Substitutions in a minibinder against a Planctomycetota FeS-binding protein

The target is an FeS-binding protein from Planctomycetota.

Target sequence: MSPRKFFCTFPQERISEPIISHTLGEKFGVVPNIRAASIDDAVALVAVEIEGDPEQIEKAVAYLVEKGVKVEEMAADGENPSA

Starting binder sequence: SDFLKKYAPKGDPSSASIMDVLIAFNNAIKEYKREGLSEDELAEILREIADYYDVDMEEEHIKKFVKYIAEGKKFFLMIEPLDNGKYKIMAMAN

Computed backbone of the complex, before any changes:
Amino acid sequence: MSPRKFFCTFPQERISEPIISHTLGEKFGVVPNIRAASIDDAVALVAVEIEGDPEQIEKAVAYLVEKGVKVEEMAADGENPSA
Amino acid sequence: SDFLKKYAPKGDPSSASIMDVLIAFNNAIKEYKREGLSEDELAEILREIADYYDVDMEEEHIKKFVKYIAEGKKFFLMIEPLDNGKYKIMAMAN
Repeated sequence: MSPRKFFCTFPQERISEPIISHTLGEKFGVVPNIRAASIDDAVALVAVEIEGDPEQIEKAVAYLVEKGVKVEEMAADGENPSA
Repeated sequence: SDFLKKYAPKGDPSSASIMDVLIAFNNAIKEYKREGLSEDELAEILREIADYYDVDMEEEHIKKFVKYIAEGKKFFLMIEPLDNGKYKIMAMAN
């Protein structure tokens, strides 16, 4: 299956928590890969690709939203320009 | 005394994530702006952070990173996973 791509905007209090780097894999068995990050003001906007079972990816996204992360899924047309 | 305590939020590189590296870079940028460090001083700090976390960041990209910060230019760090959990980081402007 193709990885699903998301832009995640973290509230500042969540930046240091290991949500993407650890918790998503532990709780949902998905493989998140951080591909880009805005670094100018704060590490708040992160481009992430998530590989895994589609149902578990949906649960992982719901978990992110529950933690206050704004999640926007990118189009899955095979190629997307980086912002 | 400890150079990296000022920038590294956790300090233990064996348990650190790529987010910890990014936060350390951000802390270095905040100090650069606040204290009026030179571009060479910022570059040295960024290199020390990358070395501490075993991140592959080529000199060309360290220089670009510093230049974009000094110019106030919008940019992103692009992150490429390598073998065995290491990462390559490149600075890229729009």

All structures and effects on binding described here are computed predictions, not measurements.

The first mutant adds L22I, I69F, L77Q and E80K to the starting design, which is the template until a better design replaces it. Binder Leu22, in helix 2, touches target Ala37 and Ile39, and Leu77, in strand 1, forms a backbone hydrogen bond with target Ala37; binder Ile69 and Glu80 make no steady contact. The set is predicted to impair binding. The mutant cannot be placed reliably on the target, and no single substitution can be blamed.

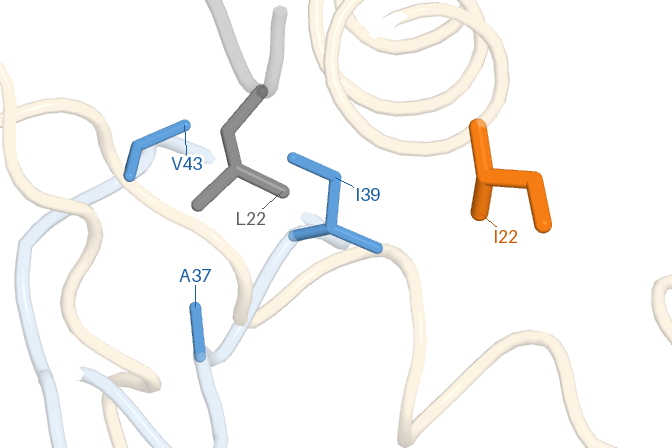
L22I overlaid on the template's pose, with the old side chain gray, the new one orange, and target Ala37, Ile39 and Val43 blue. Dashes in these pictures mark polar contacts in a single prediction; the description keeps to bonds found in a majority of the models.

L77I alone alters the strand residue bonded to target Ala37. It is predicted to improve binding and enters the template. Ile77 keeps the backbone bond and also reaches target Ile39, an added nonpolar contact that may account for the gain in this background.

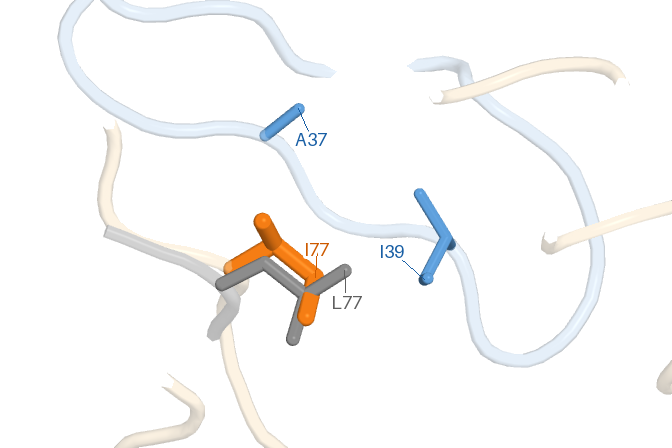
L77I with target Ala37 and Ile39.

L22F enlarges the helix residue lying against target Ala37, Ile39 and Val43. Binding is predicted to be severely impaired. No dependable bound arrangement emerges, so crowding by the ring is only a possible explanation.

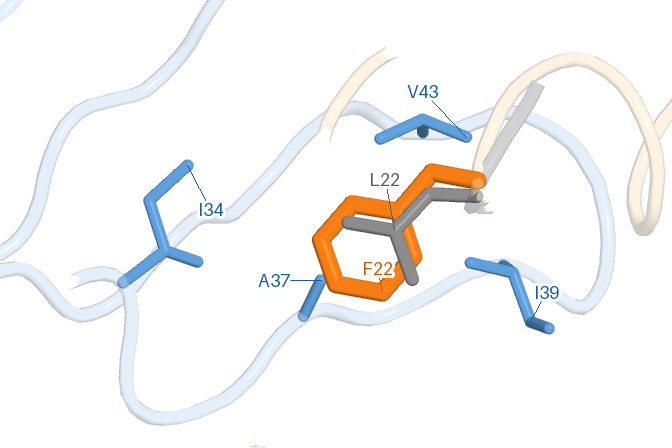
L22F overlaid on the template's pose, with target Ile34, Ala37, Ile39 and Val43.

The next mutant combines I18V, I69Q, F76M and I77R. In the template, Ile18 touches target Ile34, Ile69 target Asp40, the loop residue Phe76 target Ala37, Ser38 and Leu45, and Ile77 target Ala37 and Ile39. The combination is predicted to impair binding. Arg77 keeps the backbone bond, but binder positions 26, 29 and 77 all lose touch with target Ile39. Uncovering that nonpolar residue may be costly, although the substitutions cannot be separated.

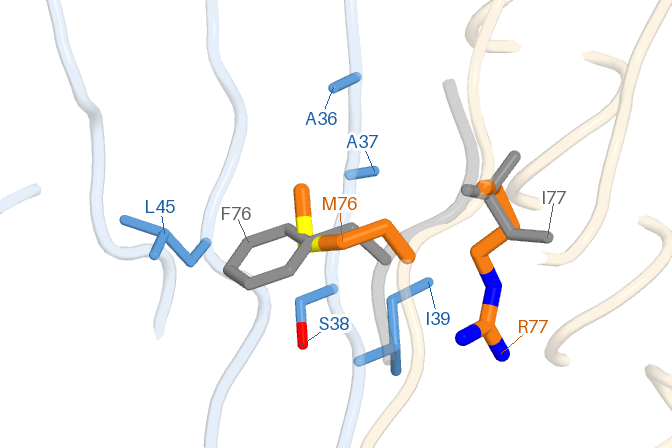
I77R and F76M with target Ala36 to Ile39 and Leu45.

F76L removes the aromatic ring resting on target Ala37, Ser38 and Leu45. The prediction is impaired binding. The mutant's placement is uncertain; perhaps a short, branched side chain covers this stretch of target strand less well.

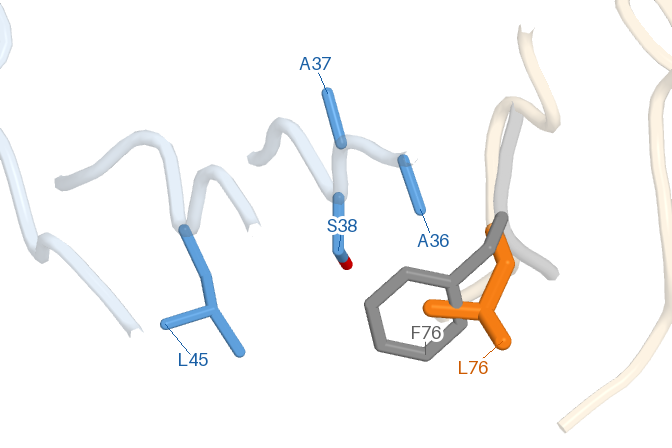
F76L with target Ala36, Ala37, Ser38 and Leu45.

N26S shortens a helix 2 residue that hydrogen-bonds to the backbone of target Ile39 and Asp41 and touches target Val43. It is predicted to improve binding and is carried forward. Ser26 sits against target Ala42, while binder Met19 reaches target Val46, Ile29 shifts from target Ile39 to Asp41, and Lys33 forms a salt bridge with target Asp40. A small, neutral side chain may let the helix settle in a way that outweighs the lost hydrogen bonds.

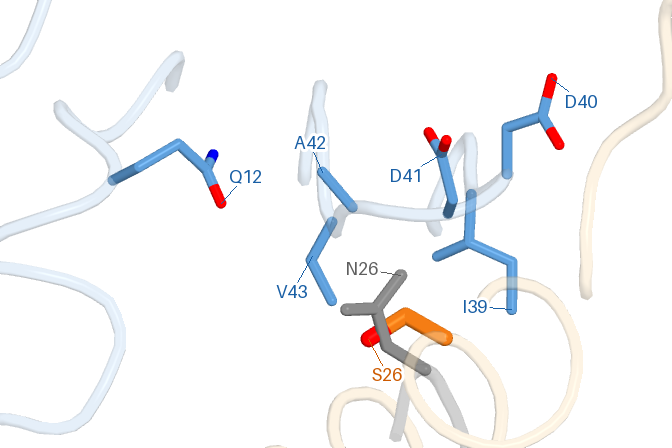
N26S with target Gln12 and Ile39 to Val43.

K74R changes a binder loop residue with no steady target contact. Predicted binding is essentially unchanged, and the template keeps lysine. Arginine also finds no lasting partner, which fits a neutral exchange of similarly charged residues.

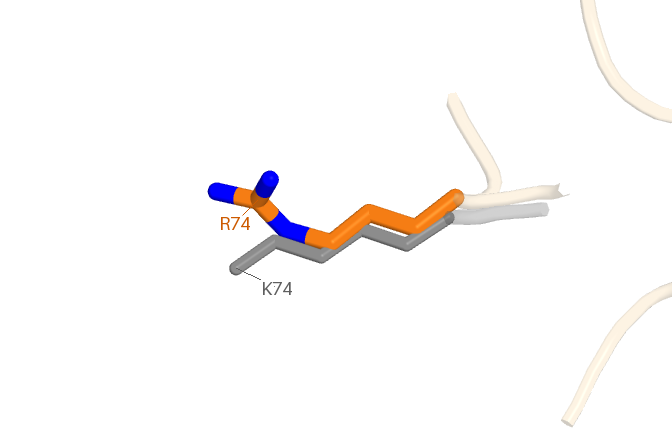
K74R, with no target residue near enough to draw.

K33N replaces the helix 2 lysine paired with target Asp40. This is predicted to impair binding. Asn33 holds no steady contact, and binder Ile29 slips off target Asp41. The acidic target loop probably favors a long, positively charged partner here.

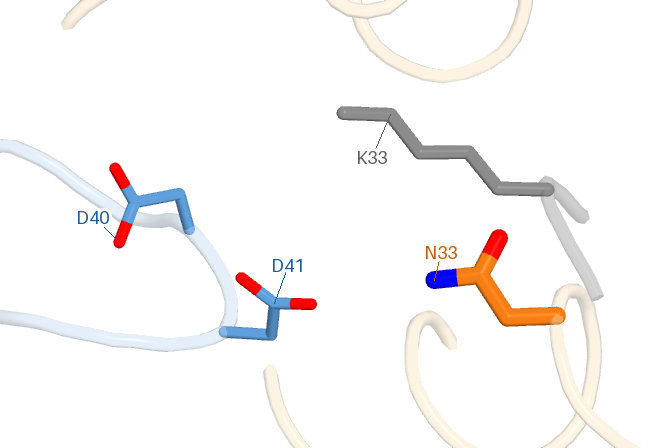
K33N with target Asp40 and Asp41.

In helix 4, F65H exchanges a ring that lies against target Ile39. A large impairment of binding is predicted. His65 and binder Phe25 both lose contact with target Ile39, although binder Leu22 gains it. The more polar histidine likely disturbs the hydrophobic cluster that receives this side chain.

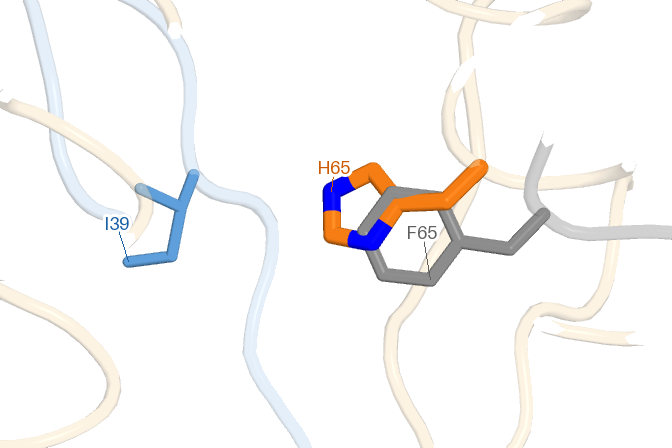
F65H with target Ile39.

F75L alters a binder loop residue that only grazes target Ser38 and Ile39. It is predicted to impair binding. Yet Leu75 gains a backbone hydrogen bond and packing with target Ile39, which binder Ile29 also reaches, and binder Ser17 meets target Ser21. These contacts do not explain the result.

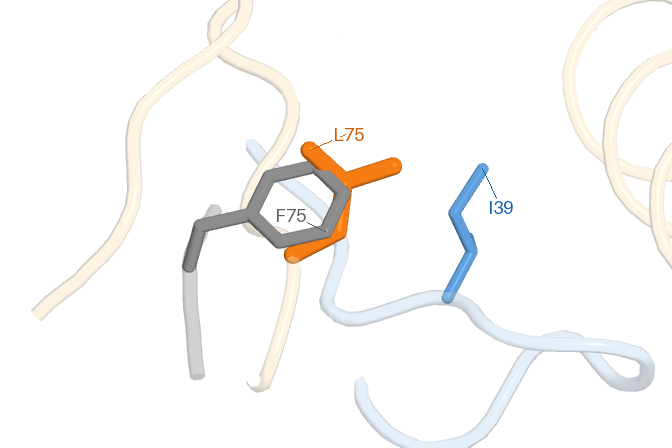
F75L with target Ile39.

F25H, F76V, I77T and P81T are made together. Binder Phe25 and Ile77 touch target Ile39, Phe76 covers target Ala37 and Ser38, and Pro81 rests on target Arg35. The set is predicted to impair binding greatly. His25 and Thr81 have no steady partners, Val76 only brushes the target strand, and Thr77 keeps just its backbone bond. Loss of nonpolar packing at several sites is the likely cause.

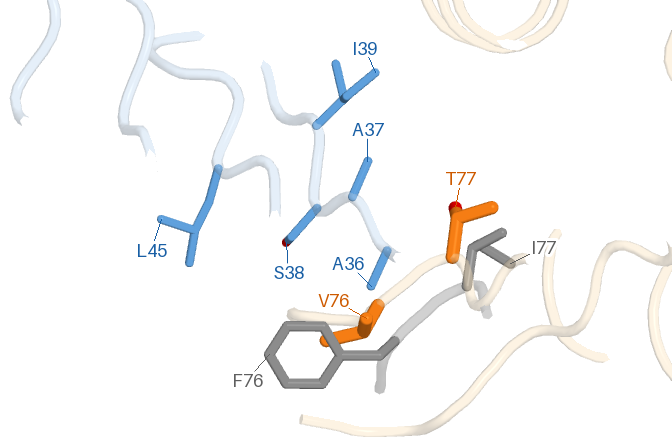
I77T and F76V with target Ala36 to Ile39 and Leu45.

Another mutant carries I29K, K33R, F65M and P81W. Beforehand, Ile29 touches target Asp40 and Asp41, Lys33 pairs with target Asp40, Phe65 meets target Ile39, and Pro81 meets target Arg35. Predicted binding is heavily impaired. Lys29 and Trp81 hydrogen-bond to the target backbone at Ile39 and Ile34, respectively, and Arg33 pairs with target Asp41, but Met65 has no steady contact. The new polar bonds may not repay the lost packing, though no substitution is isolated.

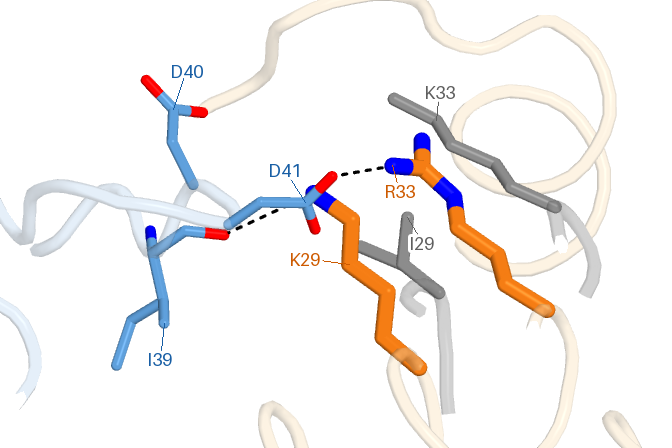
I29K and K33R with target Ile39, Asp40 and Asp41.

K30Q neutralizes a helix 2 residue lying against target Asp41. It is predicted to impair binding sharply. Gln30 scarcely reaches that aspartate, and binder Met19 loses target Ile15 and Val46. Attraction to the acidic loop may help position the whole helix, even without a defined salt bridge.

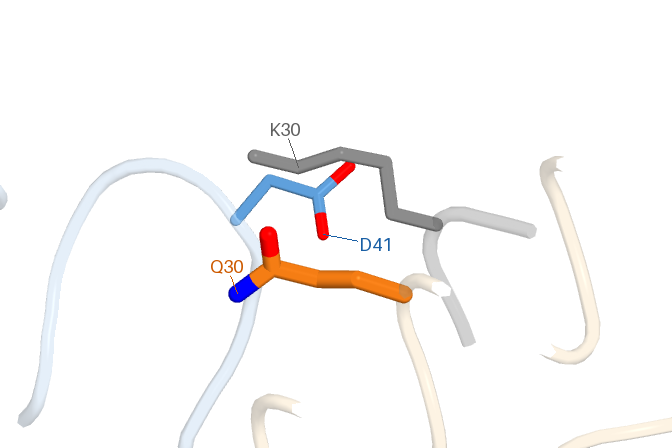
K30Q with target Asp41.

L22F is now made in the template containing Ser26, where Leu22 touches only target Ala37. Binding is again predicted to be impaired, though less severely. The ring reaches target Ile34, Ala37 and Ile39, but binder Phe65 loses target Ile39 and binder Pro81 loses target Arg35. The extra bulk seems to displace other parts of the interface.

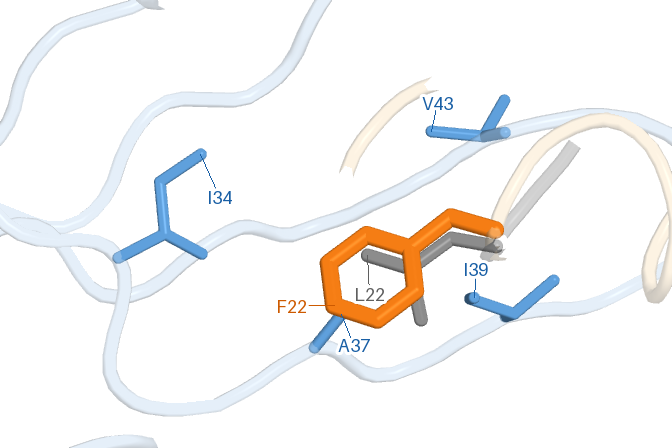
L22F with target Ile34, Ala37, Ile39 and Val43.

S26D puts a carboxylate at the binder position touching target Ala42. The substitution is predicted to impair binding strongly. No reliable complex is obtained, but repulsion from nearby target Asp40 and Asp41 is a plausible reason.

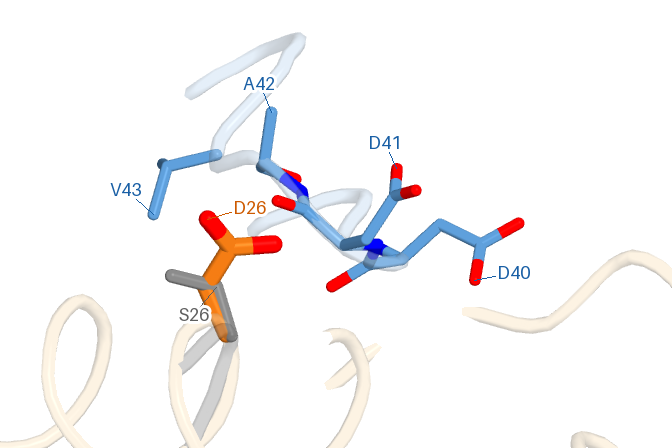
S26D overlaid on the template's pose, with target Asp40 to Val43.

I29V trims the helix residue that touches target Asp40 and Asp41. It leaves predicted binding about the same and is not adopted. Val29 keeps both contacts, while target Ile39 trades binder Phe65 for Leu22. The extra carbon of isoleucine appears dispensable.

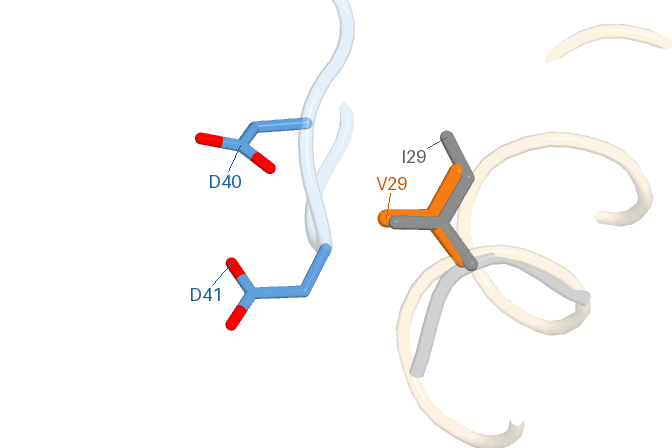
I29V with target Asp40 and Asp41.

I77L restores the original residue where Ile77 bonds to target Ala37 and touches target Ile39. The reversion is predicted to improve binding and joins the template. Leu77 keeps both interactions, and binder Ser26 and Phe75 now meet target Ile39, although binder Phe25 leaves it and Met19 leaves target Ile34. Since only N26S separates this comparison from the earlier one, the preference between the two isomers apparently depends on position 26.

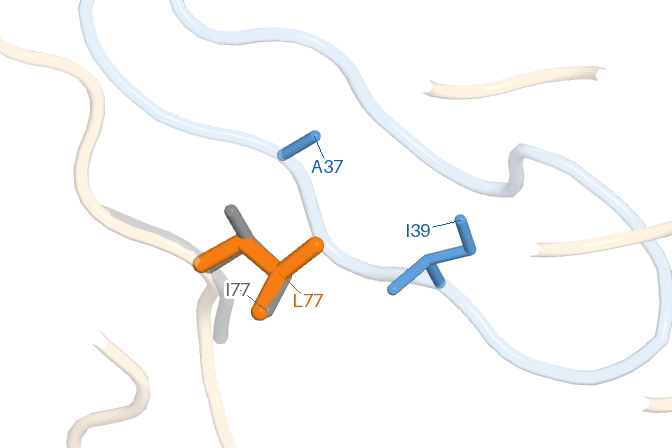
I77L with target Ala37 and Ile39.

I23A, Y52K, F76M and M78P are then combined. Binder Ile23 touches target Ile15 and Ser16, Phe76 target Ala37, Ser38 and Leu45, and Met78 target Ala36; Tyr52, in binder helix 3, has no steady contact. Together they are predicted to improve binding, and all are carried forward. Ala23 keeps its partners, Met76 exchanges target Leu45 for Phe7 and Ala36, and Pro78 lightly touches target Arg35 and Ala36. Binder Met19 and Phe25 regain target Ile34 and Ile39, respectively. Binder Ser26 trades its packing for a hydrogen bond to the backbone of target Asp40, and Lys33 moves its salt bridge to target Asp41. The interface may be reseating as a whole, so no one substitution earns the credit.

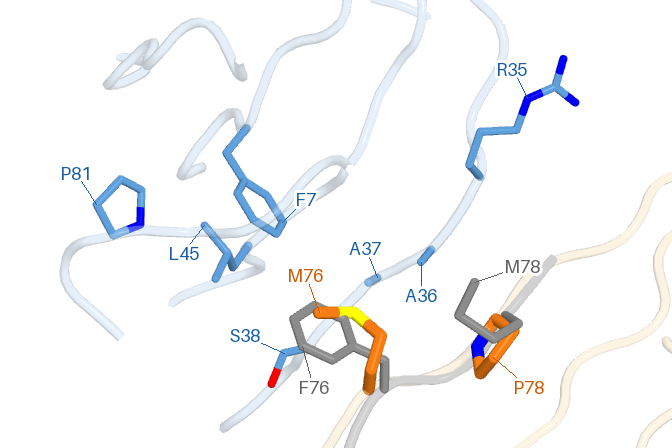
F76M and M78P with target residues including Phe7, Arg35 to Ser38, and Leu45.

L22Y, I29T, K33M and L77F are introduced together. Binder Leu22 and Leu77 both contact target Ala37 and Ile39, Ile29 spans target Ile39 to Asp41, and Lys33 pairs with target Asp41. The prediction is greatly impaired binding, with no trustworthy placement of the mutant. Added bulk at position 22 and lost charge at position 33 resemble earlier unfavorable substitutions, but their shares here are unknown.

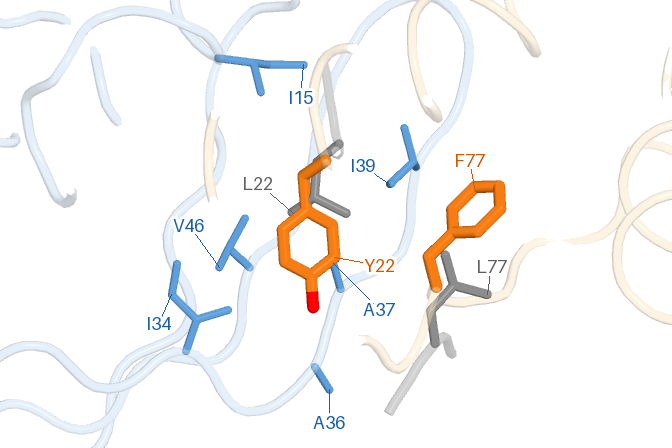
L22Y and L77F overlaid on the template's pose, with target residues including Ile34, Ala37 and Ile39.

The best design overall is the template carrying I23A, N26S, Y52K, F76M and M78P, which together are predicted to improve binding greatly over the starting design.

Final binder sequence: SDFLKKYAPKGDPSSASIMDVLAAFSNAIKEYKREGLSEDELAEILREIADKYDVDMEEEHIKKFVKYIAEGKKFMLPIEPLDNGKYKIMAMAN

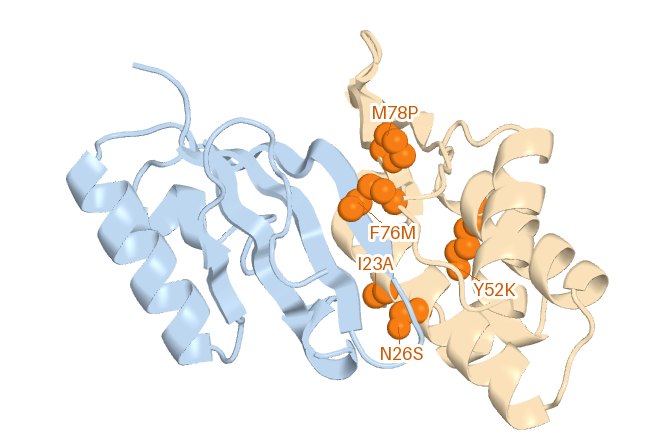
The final complex, with the target pale blue, the binder pale orange, and side chains that differ from the start as orange spheres.

The predictions favor a binder that pairs with the target's strand and surrounds its Ile39 with nonpolar side chains. Binder Leu77 and Ile79 supply backbone hydrogen bonds to target Ala37 and Arg35, while binder Leu22, Phe25, Ile29 and Leu77 enclose target Ile39. Position 77 suits leucine or isoleucine, depending on context, and position 29 tolerates valine. Phenylalanine is favored at binder position 65, although its direct contact does not persist in the final complex. Binder Ile18 and Met19 extend the nonpolar surface over target Ile34, and position 76 covers the target strand with phenylalanine or, in the final combination, methionine.

Facing target Asp40 and Asp41, the predictions favor a small, neutral serine at binder position 26 and lysines at 30 and 33. They disfavor an acid at 26, neutralizing either lysine, an aromatic ring at 22, leucine at 75 or 76, and polar replacements in the cluster around target Ile39.